Interviewer: The target is a hemerythrin-like domain-containing protein from Bacillales: MGGPSLRQQHAHHAIHEGGLSGAISKTEEVEELLEAKEYEVARQAAEHLLEYWETRILSHADAEEDGFYQEMETKQPDLKDAVIRLARDHELMRIIVRDTKALLAREGLTPEVLRQLHALLVVNAVHSRDEERLLFGEA

The starting design is an antibody Fv: VH: QVQLVQSGAEVKKPGASVKVSCKGSGYIFMVRKIHWVRQAPGQRLEWIGEIDPLLGATKYNQKFKGRVTLTVDISASTAYMELSSLRSEDTAVYYCARFSLRQGLDIWGQGTLVTVSS VL: DVVMTQSPLSLPVTPGEPASISCRSSQSLVDSNGKNKLNWYLQKPGQSPQLLIYGASNRYSGVPDRFSGSGSGTDFTLKISRVEAEDVGVYYCMQGLFFPFTFGQGTKVEIK

The predicted pose of the binder on its target:
Amino acid sequence: MGGPSLRQQHAHHAIHEGGLSGAISKTEEVEELLEAKEYEVARQAAEHLLEYWETRILSHADAEEDGFYQEMETKQPDLKDAVIRLARDHELMRIIVRDTKALLAREGLTPEVLRQLHALLVVNAVHSRDEERLLFGEA
Amino acid sequence: QVQLVQSGAEVKKPGASVKVSCKGSGYIFMVRKIHWVRQAPGQRLEWIGEIDPLLGATKYNQKFKGRVTLTVDISASTAYMELSSLRSEDTAVYYCARFSLRQGLDIWGQGTLVTVSS
Amino acid sequence: DVVMTQSPLSLPVTPGEPASISCRSSQSLVDSNGKNKLNWYLQKPGQSPQLLIYGASNRYSGVPDRFSGSGSGTDFTLKISRVEAEDVGVYYCMQGLFFPFTFGQGTKVEIK
């Protein structure tokens, strides 16, 4: 019986699904505003979305690296490789968020900024599925 | 321009299954839910269910109790509705529609007639 | 399921005259943010439904200003200030707050 409890797994899944669901909804808001030609409001919505990535999603990622991943590795040392790969996913998202914020500030809400916001969704979705598979034993 | 284009009409026998496709274009498919609605001849519109393309999360009208499966292929920008164990009462036009948080079902496909007869 | 009841179910109109359609829900459609999750659709003959009004009172992009929506909670009204020949079809209200989403019976508007 070496692994996290079903309650721990359920809580972790709910946090990830809630975070990604929020990011999807906020991305939809940016696109709806662009369709309505409310360009300045759309730009502000994109700024708030990047803040959401930093303060909700990446803050949780930081907490995982400082706590949960270390706990899992301590209980099962052969998970070290999985923890490294999962932490790399977090670093990819940090890089994309940082670079997208700079691009938005410099050039406004361009098609490239939108592409980066969509990439964050994909990276986070793949990461969350891999985390469940690698750490909670789902195939 | 934003469009949803559905697959063509189908004729099926009772007990069979049907799979209707709905291809989205002119918008970013993965961030918008797709809903399915049907309309039997002379009857009101009836909601079937929804799917979130990126999460794969679904909600179904309990009336259909496991006969409906909604899926999506993001790389093809296409949603699918499969209805199994068909009955004559399932004869209807089936619509897909894009969901907007502010505006609800804002863009509808052209509809797919499914006829179930022996 | 939330029951949506429209009246009248048939509405013959003379071109240029106003039209009014009522929709009542069995439960309040006000969400936690105070928004009414009530939409109006027009289904013209041989076509799919098209959105006219969302949030009880907001016109969808491209919808003529002769269409207006009002009401809150459980009672809603769609008004057409001057009916035109192109306005014929069946009008539906839909609630989008509770699953399953539900529609009214429809109101058939036709030229008399």
């Amino acid at each position: 019986m070496g692994g996290p409890s079903l309650r721990q797994q359920h809580a972790h899944h709910a946090i990830h699904e809630g975070g990604l669901s929020g990011a999807i909804s906020k991305t939809e808001e940016v696109e709806e505003l662009l369709e309505a030609k409310e360009y300045e409001v759309a730009r502000q919505a994109a700024e708030h979305l990047l803040e959401y990535w930093e303060t909700r999603i990446l803050s949780h990622a930081d907490a995982e690296e400082d706590g949960f991943y270390q706990e899992m590795e301590t209980k099962q040392p052969d998970l070290k490789d999985a923890v490294i790969r999962l932490a790399r996913d977090h670093e990819l998202m940090r890089i994309i968020v940082r670079d997208t914020k700079a691009l938005l500030a410099r050039e406004g809400l361009t098609p490239e900024v939108l592409r980066q916001l969509h990439a964050l969704l994909v990276v986070n979705a793949v990461h969350s599925r891999d985390e469940e598979r690698l750490l909670f034993g789902e195939a | 321009q934003v469009q949803l284009v559905q697959s063509g009409a189908e004729v099926k026998k009772p007990g069979a299954s049907v799979k209707v496709s709905c291809k989205g274009s002119g918008y970013i498919f993965m961030v918008r839910k797709i809903h399915w609605v049907r309309q039997a001849p002379g009857q009101r519109l009836e909601w079937i269910g929804e799917i979130d393309p990126l999460l794969g999360a679904t909600k179904y009208n309990q009336k259909f109790k496991g006969r409906v499966t909604l899926t999506v292929d993001i790389s093809a920008s296409t949603a699918y509705m499969e209805l199994s164990s068909l009955r004559s009462e399932d004869t209807a036009v089936y619509y897909c529609a894009r969901f907007s948080l502010r505006q609800g079902l804002d863009i509808w496909g052209q509809g797919t007639l499914v006829t179930v007869s022996s | 399921d939330v029951v949506m009841t429209q009246s009248p179910l048939s509405l013959p109109v003379t071109p240029g005259e106003p039209a009014s359609i009522s929709c009542r829900s069995s439960q309040s459609l006000v969400d936690s943010n105070g928004k009414n999750k009530l939409n109006w659709y027009l289904q013209k003959p041989g076509q799919s439904p098209q959105l006219l009004i969302y949030g009880a009172s907001n016109r969808y992009s491209g919808v003529p200003d002769r269409f207006s929506g009002s009401g809150s909670g459980t009672d809603f009204t769609l008004k057409i200030s001057r009916v035109e020949a192109e306005d014929v079809g069946v009008y539906y209200c839909m609630q989008g707050l509770f699953f399953p989403f539900t529609f009214g019976q429809g109101t058939k508007v036709e030229i008399k």

How does it sit?

Designer: Its heavy chain loops lie across the target's helices. Every structure and outcome here is computed, with nothing measured in a lab. HC and LC mark the binder's heavy and light chains, each numbered sequentially, and unmarked residues belong to the target.

HC Met30, HC Leu54 and HC Leu55 cover a largely hydrophobic patch that includes Leu20, Ile24, Leu121, Val122 and Ala125. Beside it, parts of CDR-H1 and CDR-H3 meet an acidic stripe of Glu28, Glu31, Glu32 and Glu35. Each step is compared with the parent, the best design so far.

Interviewer: The first step puts lysine in place of HC Arg98, which forms a salt bridge with Glu35, and methionine in place of HC Leu101, which rests on Ser25 and Glu28 while its backbone hydrogen-bonds to Glu28 and Glu32. Is predicted binding tighter or looser?

Designer: Far looser, so the start remains the parent. The variant cannot be placed reliably on the target, leaving no contacts to show which edit is responsible.

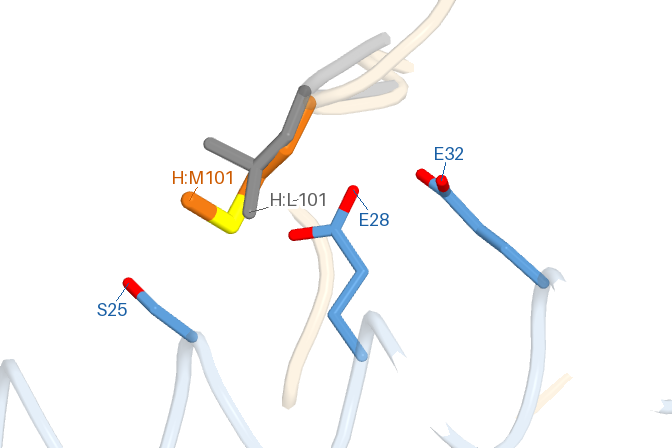
Methionine in place of HC Leu101, laid onto the parent's pose, with the old side chain gray, the new one orange, and target Ser25, Glu28 and Glu32 blue. Throughout, dashed lines are the polar contacts of just the one model drawn; a bond that most other predictions lack is treated as absent in the text.

Interviewer: Does serine in place of HC Ile28, which lies against Glu31 and His118, tighten or loosen the modelled complex?

Designer: It tightens the modelled complex greatly, and this variant becomes the parent. Serine hydrogen-bonds to both residues. Its small hydroxyl-bearing side chain probably suits these polar neighbors better than a branched hydrocarbon.

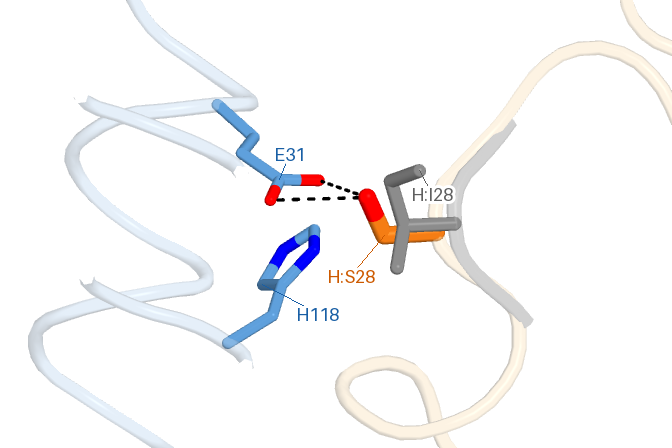
Serine in place of HC Ile28, with target Glu31 and His118.

Interviewer: HC Phe99 only grazes Glu28. Is predicted binding preserved with leucine in its place?

Designer: No, predicted binding is reduced, so phenylalanine stays. Leucine grazes Glu28 too, so the contacts don't explain the loss. The ring may help support the loop.

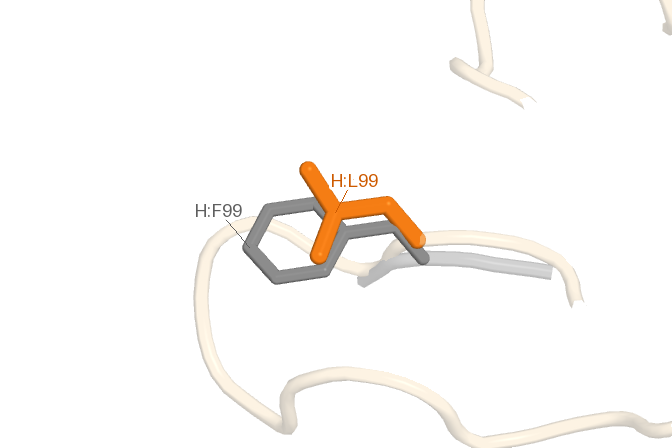
Leucine in place of HC Phe99, with no target residue close enough to draw.

Interviewer: Next comes asparagine in place of HC Ser28, which hydrogen-bonds to Glu31 and His118, with leucine in place of HC Met30, which nestles against His118, Leu121 and Val122. Tighter or looser?

Designer: Much looser in the prediction, and neither edit is kept. Asparagine retains the hydrogen bonds and presses against both partners, while leucine merely brushes Ile24 and Val122. HC Leu54 gains contact with Leu20. Losing methionine's reach may hurt, but this step cannot separate the edits.

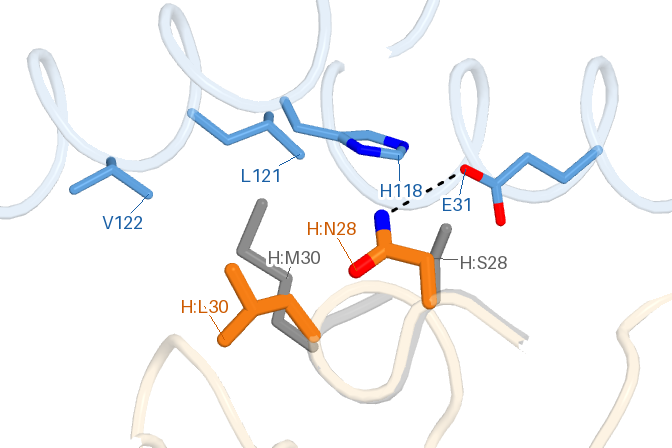
Asparagine in place of HC Ser28 and leucine in place of HC Met30, with target Glu31, His118, Leu121 and Val122.

Interviewer: What does isoleucine in place of HC Val31, which touches Thr27, do to the modelled complex?

Designer: It is essentially unchanged, so valine stays. Isoleucine reaches Glu28 and Glu31 as well as Thr27, and HC Arg32 gains a salt bridge to Glu32, but HC Ser28 loses its bond to His118. The gains and the loss may cancel.

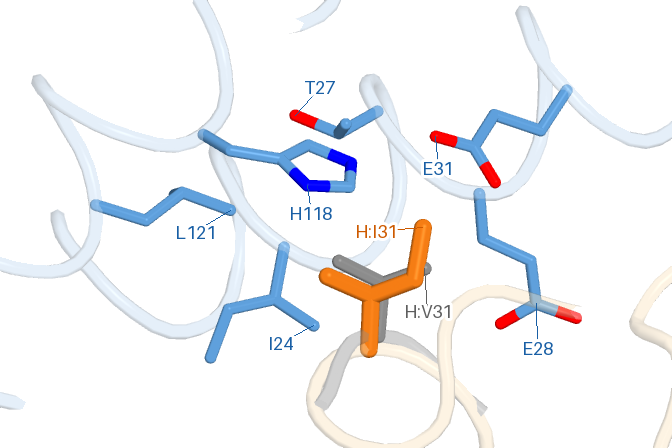
Isoleucine in place of HC Val31, with target residues including Thr27, Glu28, Glu31 and His118.

Interviewer: Take asparagine alone in place of HC Ser28, the partner of Glu31 and His118. Is binding preserved?

Designer: No, it's predicted to fall, and serine stays. Asparagine again makes the same hydrogen bonds with added packing. Since both it and isoleucine trail serine, small size seems to matter alongside polarity.

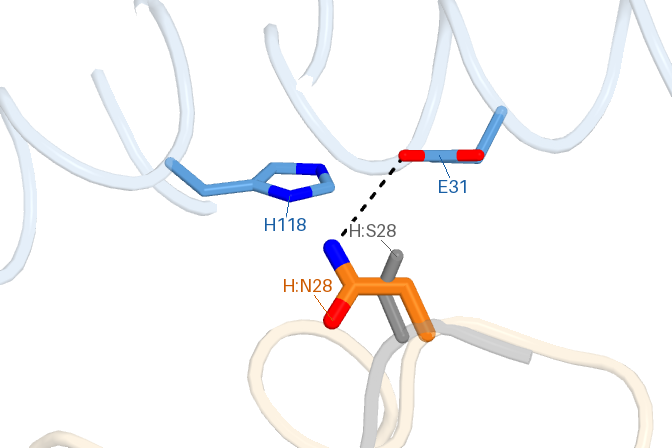
Asparagine in place of HC Ser28, with target Glu31 and His118.

Interviewer: With glutamate in place of HC Phe99, which hardly reaches Glu28, is binding tighter or looser?

Designer: Looser, as computed, so the parent stands. Glutamate has just as little contact. Repulsion from the acidic stripe is possible, but neutral leucine also does worse, so losing the aromatic ring is the likelier common cause.

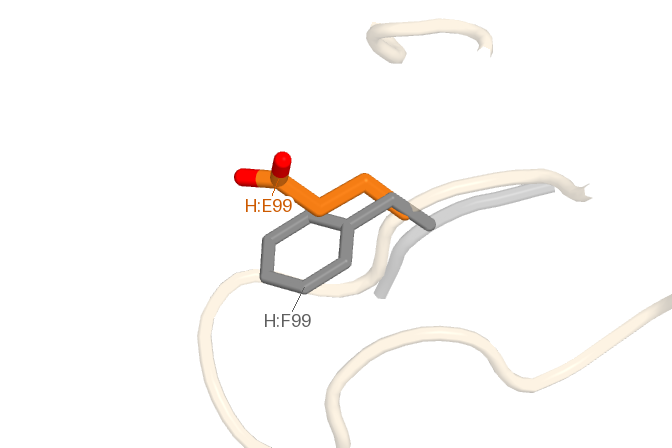
Glutamate in place of HC Phe99, with no target residue near enough to show.

Interviewer: HC Asp52 just skims Ile24. Does glutamine in its place tighten or loosen the complex?

Designer: It tightens the modelled complex and is carried forward. Glutamine settles against Ile24, although HC Arg32 loses a salt bridge to Glu28. The longer side chain probably closes a gap, and shedding a negative charge may help against this acidic face.

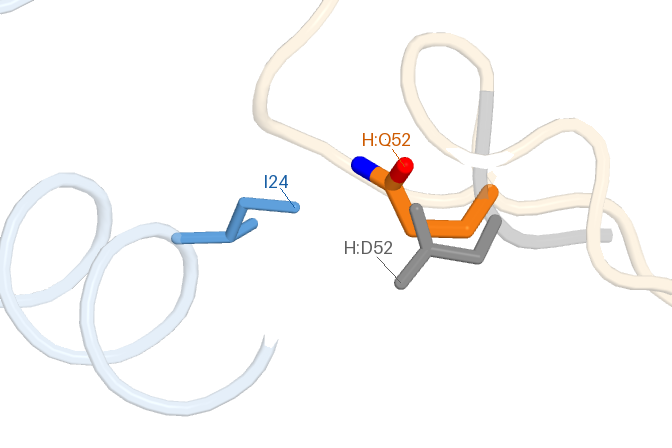
Glutamine in place of HC Asp52, with target Ile24.

Interviewer: HC Leu101 now leans on Glu28, its backbone bonding to Glu28 and Glu32. Is predicted binding preserved with phenylalanine in its place?

Designer: Yes, essentially preserved in the prediction, and the parent keeps leucine. Phenylalanine retains only the backbone bond to Glu28, while HC Arg102 picks up contact with Glu32. Extra hydrophobic bulk appears to offer little on this polar surface.

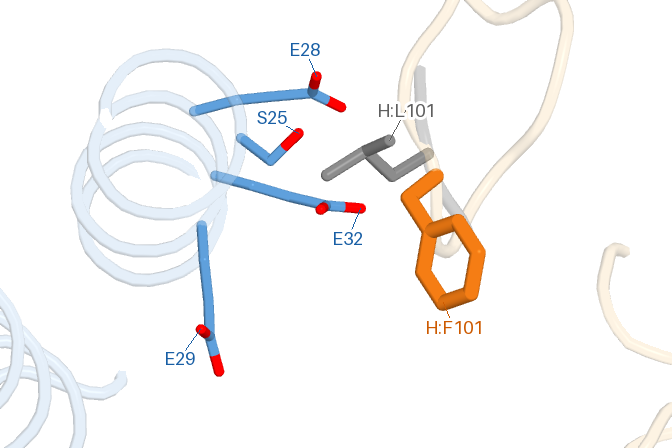
Phenylalanine in place of HC Leu101, with target Ser25, Glu28, Glu29 and Glu32.

Interviewer: Now consider glutamine in place of that same HC Leu101, with lysine in place of HC Arg32, which lies on Glu28 and pairs with Glu35. Tighter or looser?

Designer: Tighter than the parent, by prediction, and both edits are kept. Lysine stays against Glu28 and forms salt bridges with it and Glu32. Glutamine keeps the Glu28 contacts, drops the backbone bond to Glu32, and hydrogen-bonds to the side chain and backbone of Ser25. The bridges to Glu35 go, including that from HC Arg98, as does the bond from HC Ser28 to His118. The new polar pairings plausibly outweigh those losses, though the credit belongs to the edits together.

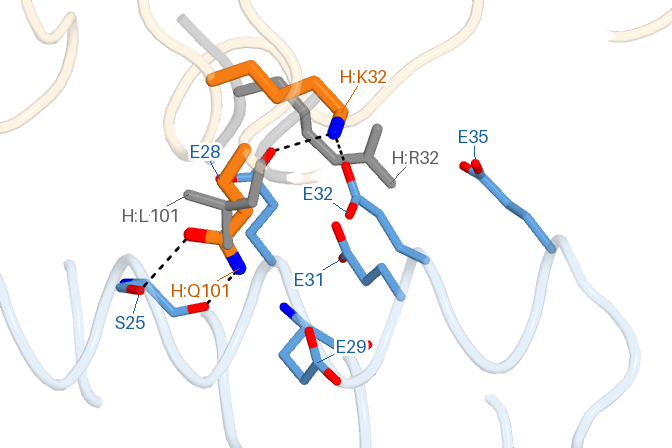
Glutamine in place of HC Leu101 and lysine in place of HC Arg32, with target residues including Ser25, Glu28, Glu32 and Glu35.

Interviewer: What happens to the complex with glycine in place of HC Ser100, which hydrogen-bonds to Glu32, and tyrosine in place of HC Gln101, which holds Ser25 and Glu28?

Designer: The modelled complex loosens sharply, and both edits are dropped. Glycine scarcely meets Glu28 and Glu32. Tyrosine lies along Glu28, Glu29 and Glu32, with backbone bonds to Glu28 and Glu32, and HC Val31 loses contact with Glu28. Giving up the side-chain hydrogen bonds to Ser25 and Glu32 may be costly, and glycine may also slacken the loop.

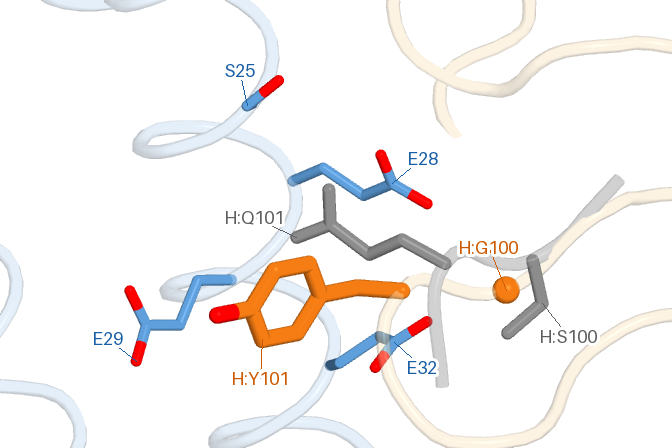
Tyrosine in place of HC Gln101 and glycine in place of HC Ser100, with target Ser25, Glu28, Glu29 and Glu32.

Interviewer: Is binding preserved with tryptophan in place of HC Val31, now against Ile24 and Glu28, and leucine in place of HC Gln52, also against Ile24?

Designer: No, predicted binding is greatly reduced, and the parent stands. No dependable pose emerges. Tryptophan might be too bulky for valine's space, but either edit could be responsible.

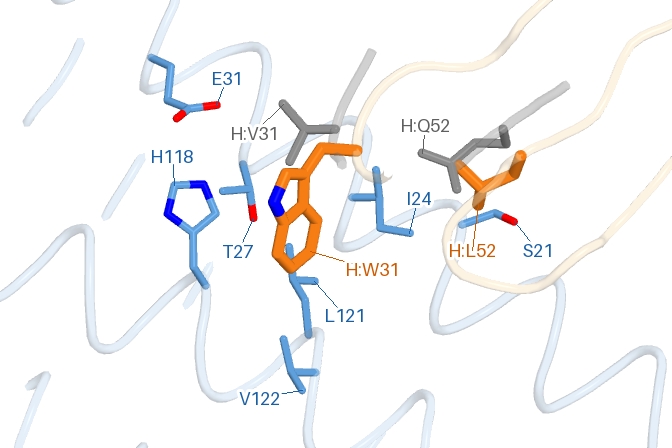
Tryptophan in place of HC Val31 and leucine in place of HC Gln52, with target residues including Ile24, Thr27, Glu31 and His118.

Interviewer: Suppose lysine goes in place of HC Val31, beside Ile24 and Glu28, and also in place of HC Arg102, which rests on Glu32. Tighter or looser?

Designer: Far looser, as modelled, so neither is kept. The placement is too uncertain for contacts to explain it. A charge near Ile24 could be unwelcome, though that edit isn't isolated.

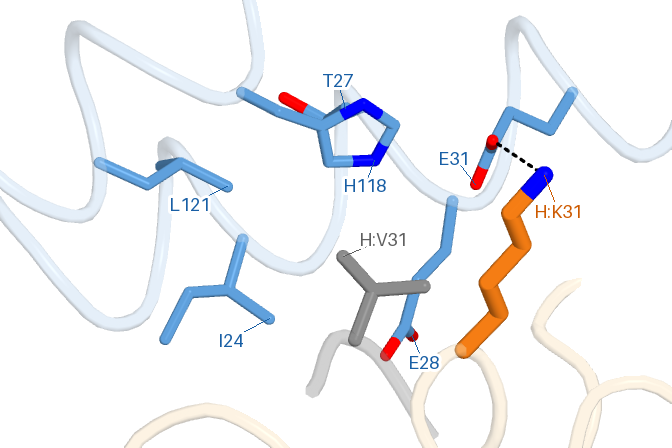
Lysine in place of HC Val31, with target residues including Ile24, Thr27, Glu28 and Glu31.

Interviewer: Does phenylalanine in place of HC Gln52, the neighbor of Ile24, tighten or loosen the complex?

Designer: It loosens the modelled complex severely, so glutamine stays. There is no trustworthy pose to inspect, but a rigid ring may not fit where slender, flexible glutamine does, even beside a hydrophobic residue.

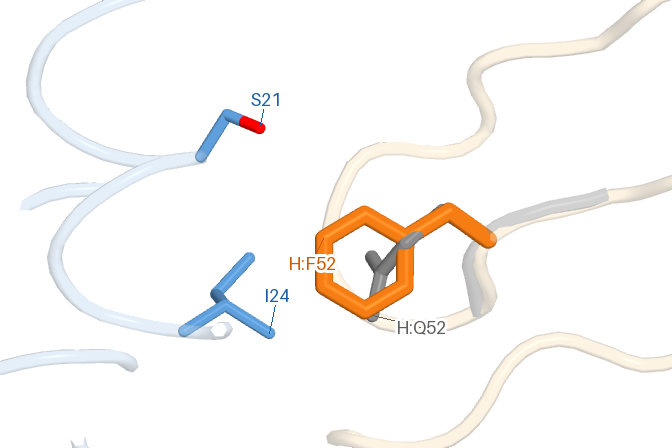
Phenylalanine in place of HC Gln52, laid onto the parent's pose, with target Ser21 and Ile24.

Interviewer: Take arginine in place of HC Lys32, which bridges Glu28 and Glu32, and glutamine in place of LC Lys37, which has no consistent target contact. Is binding preserved?

Designer: Yes, predicted binding is about the same, and the parent stands. The LC glutamine makes no lasting contact either. Arginine rests on Glu28 and pairs with Glu35 again. HC Arg98 regains Glu35, HC Ser28 regains His118, and the backbone of HC Gln101 bonds to Glu32. Either positive residue seems workable, hinting that HC Gln101 drives the earlier paired gain, though the LC edit clouds that comparison.

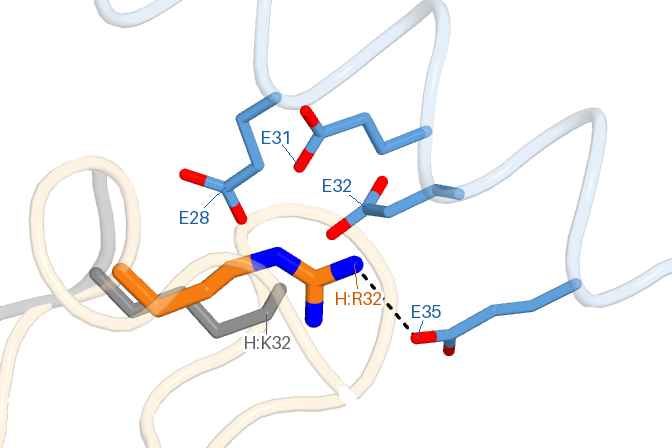
Arginine in place of HC Lys32, with target Glu28, Glu31, Glu32 and Glu35.

Interviewer: Which design ranks best overall?

Designer: The one with serine in place of HC Ile28, lysine in place of HC Arg32, glutamine in place of HC Asp52 and glutamine in place of HC Leu101. It is predicted to bind far better than the start, with a confidently modelled interface.

Its sequence is: VH: QVQLVQSGAEVKKPGASVKVSCKGSGYSFMVKKIHWVRQAPGQRLEWIGEIQPLLGATKYNQKFKGRVTLTVDISASTAYMELSSLRSEDTAVYYCARFSQRQGLDIWGQGTLVTVSS VL: DVVMTQSPLSLPVTPGEPASISCRSSQSLVDSNGKNKLNWYLQKPGQSPQLLIYGASNRYSGVPDRFSGSGSGTDFTLKISRVEAEDVGVYYCMQGLFFPFTFGQGTKVEIK

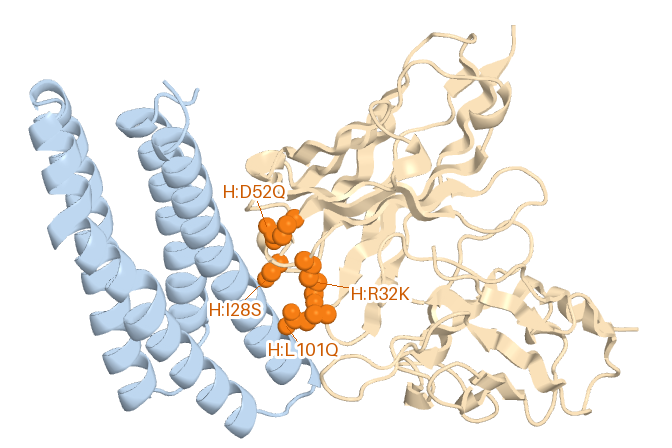
The whole final complex, with the target pale blue, the binder pale orange, and side chains that differ from the start as orange spheres.

Interviewer: What does this target want from a binder?

Designer: The predictions favor hydrophobic cover for the patch around Ile24 and Leu121, and polar partners for the acidic stripe. HC Met30, HC Leu54 and HC Leu55 supply the cover, though none is varied alone. Beside them, valine or isoleucine suits HC position 31, and glutamine suits HC position 52.

Along the stripe, they favor a small serine at HC position 28 for Glu31, lysine or arginine at HC position 32 for the glutamates, and HC Ser100 with HC Gln101 for hydrogen bonds to Glu32 and Ser25. HC Phe99 is worth keeping despite its scant contact.

They disfavor larger residues at HC position 28 and phenylalanine at HC position 52. Bulk or positive charge at HC position 31, leucine at HC position 30 and glycine at HC position 100 also look risky, although that evidence comes only from paired edits.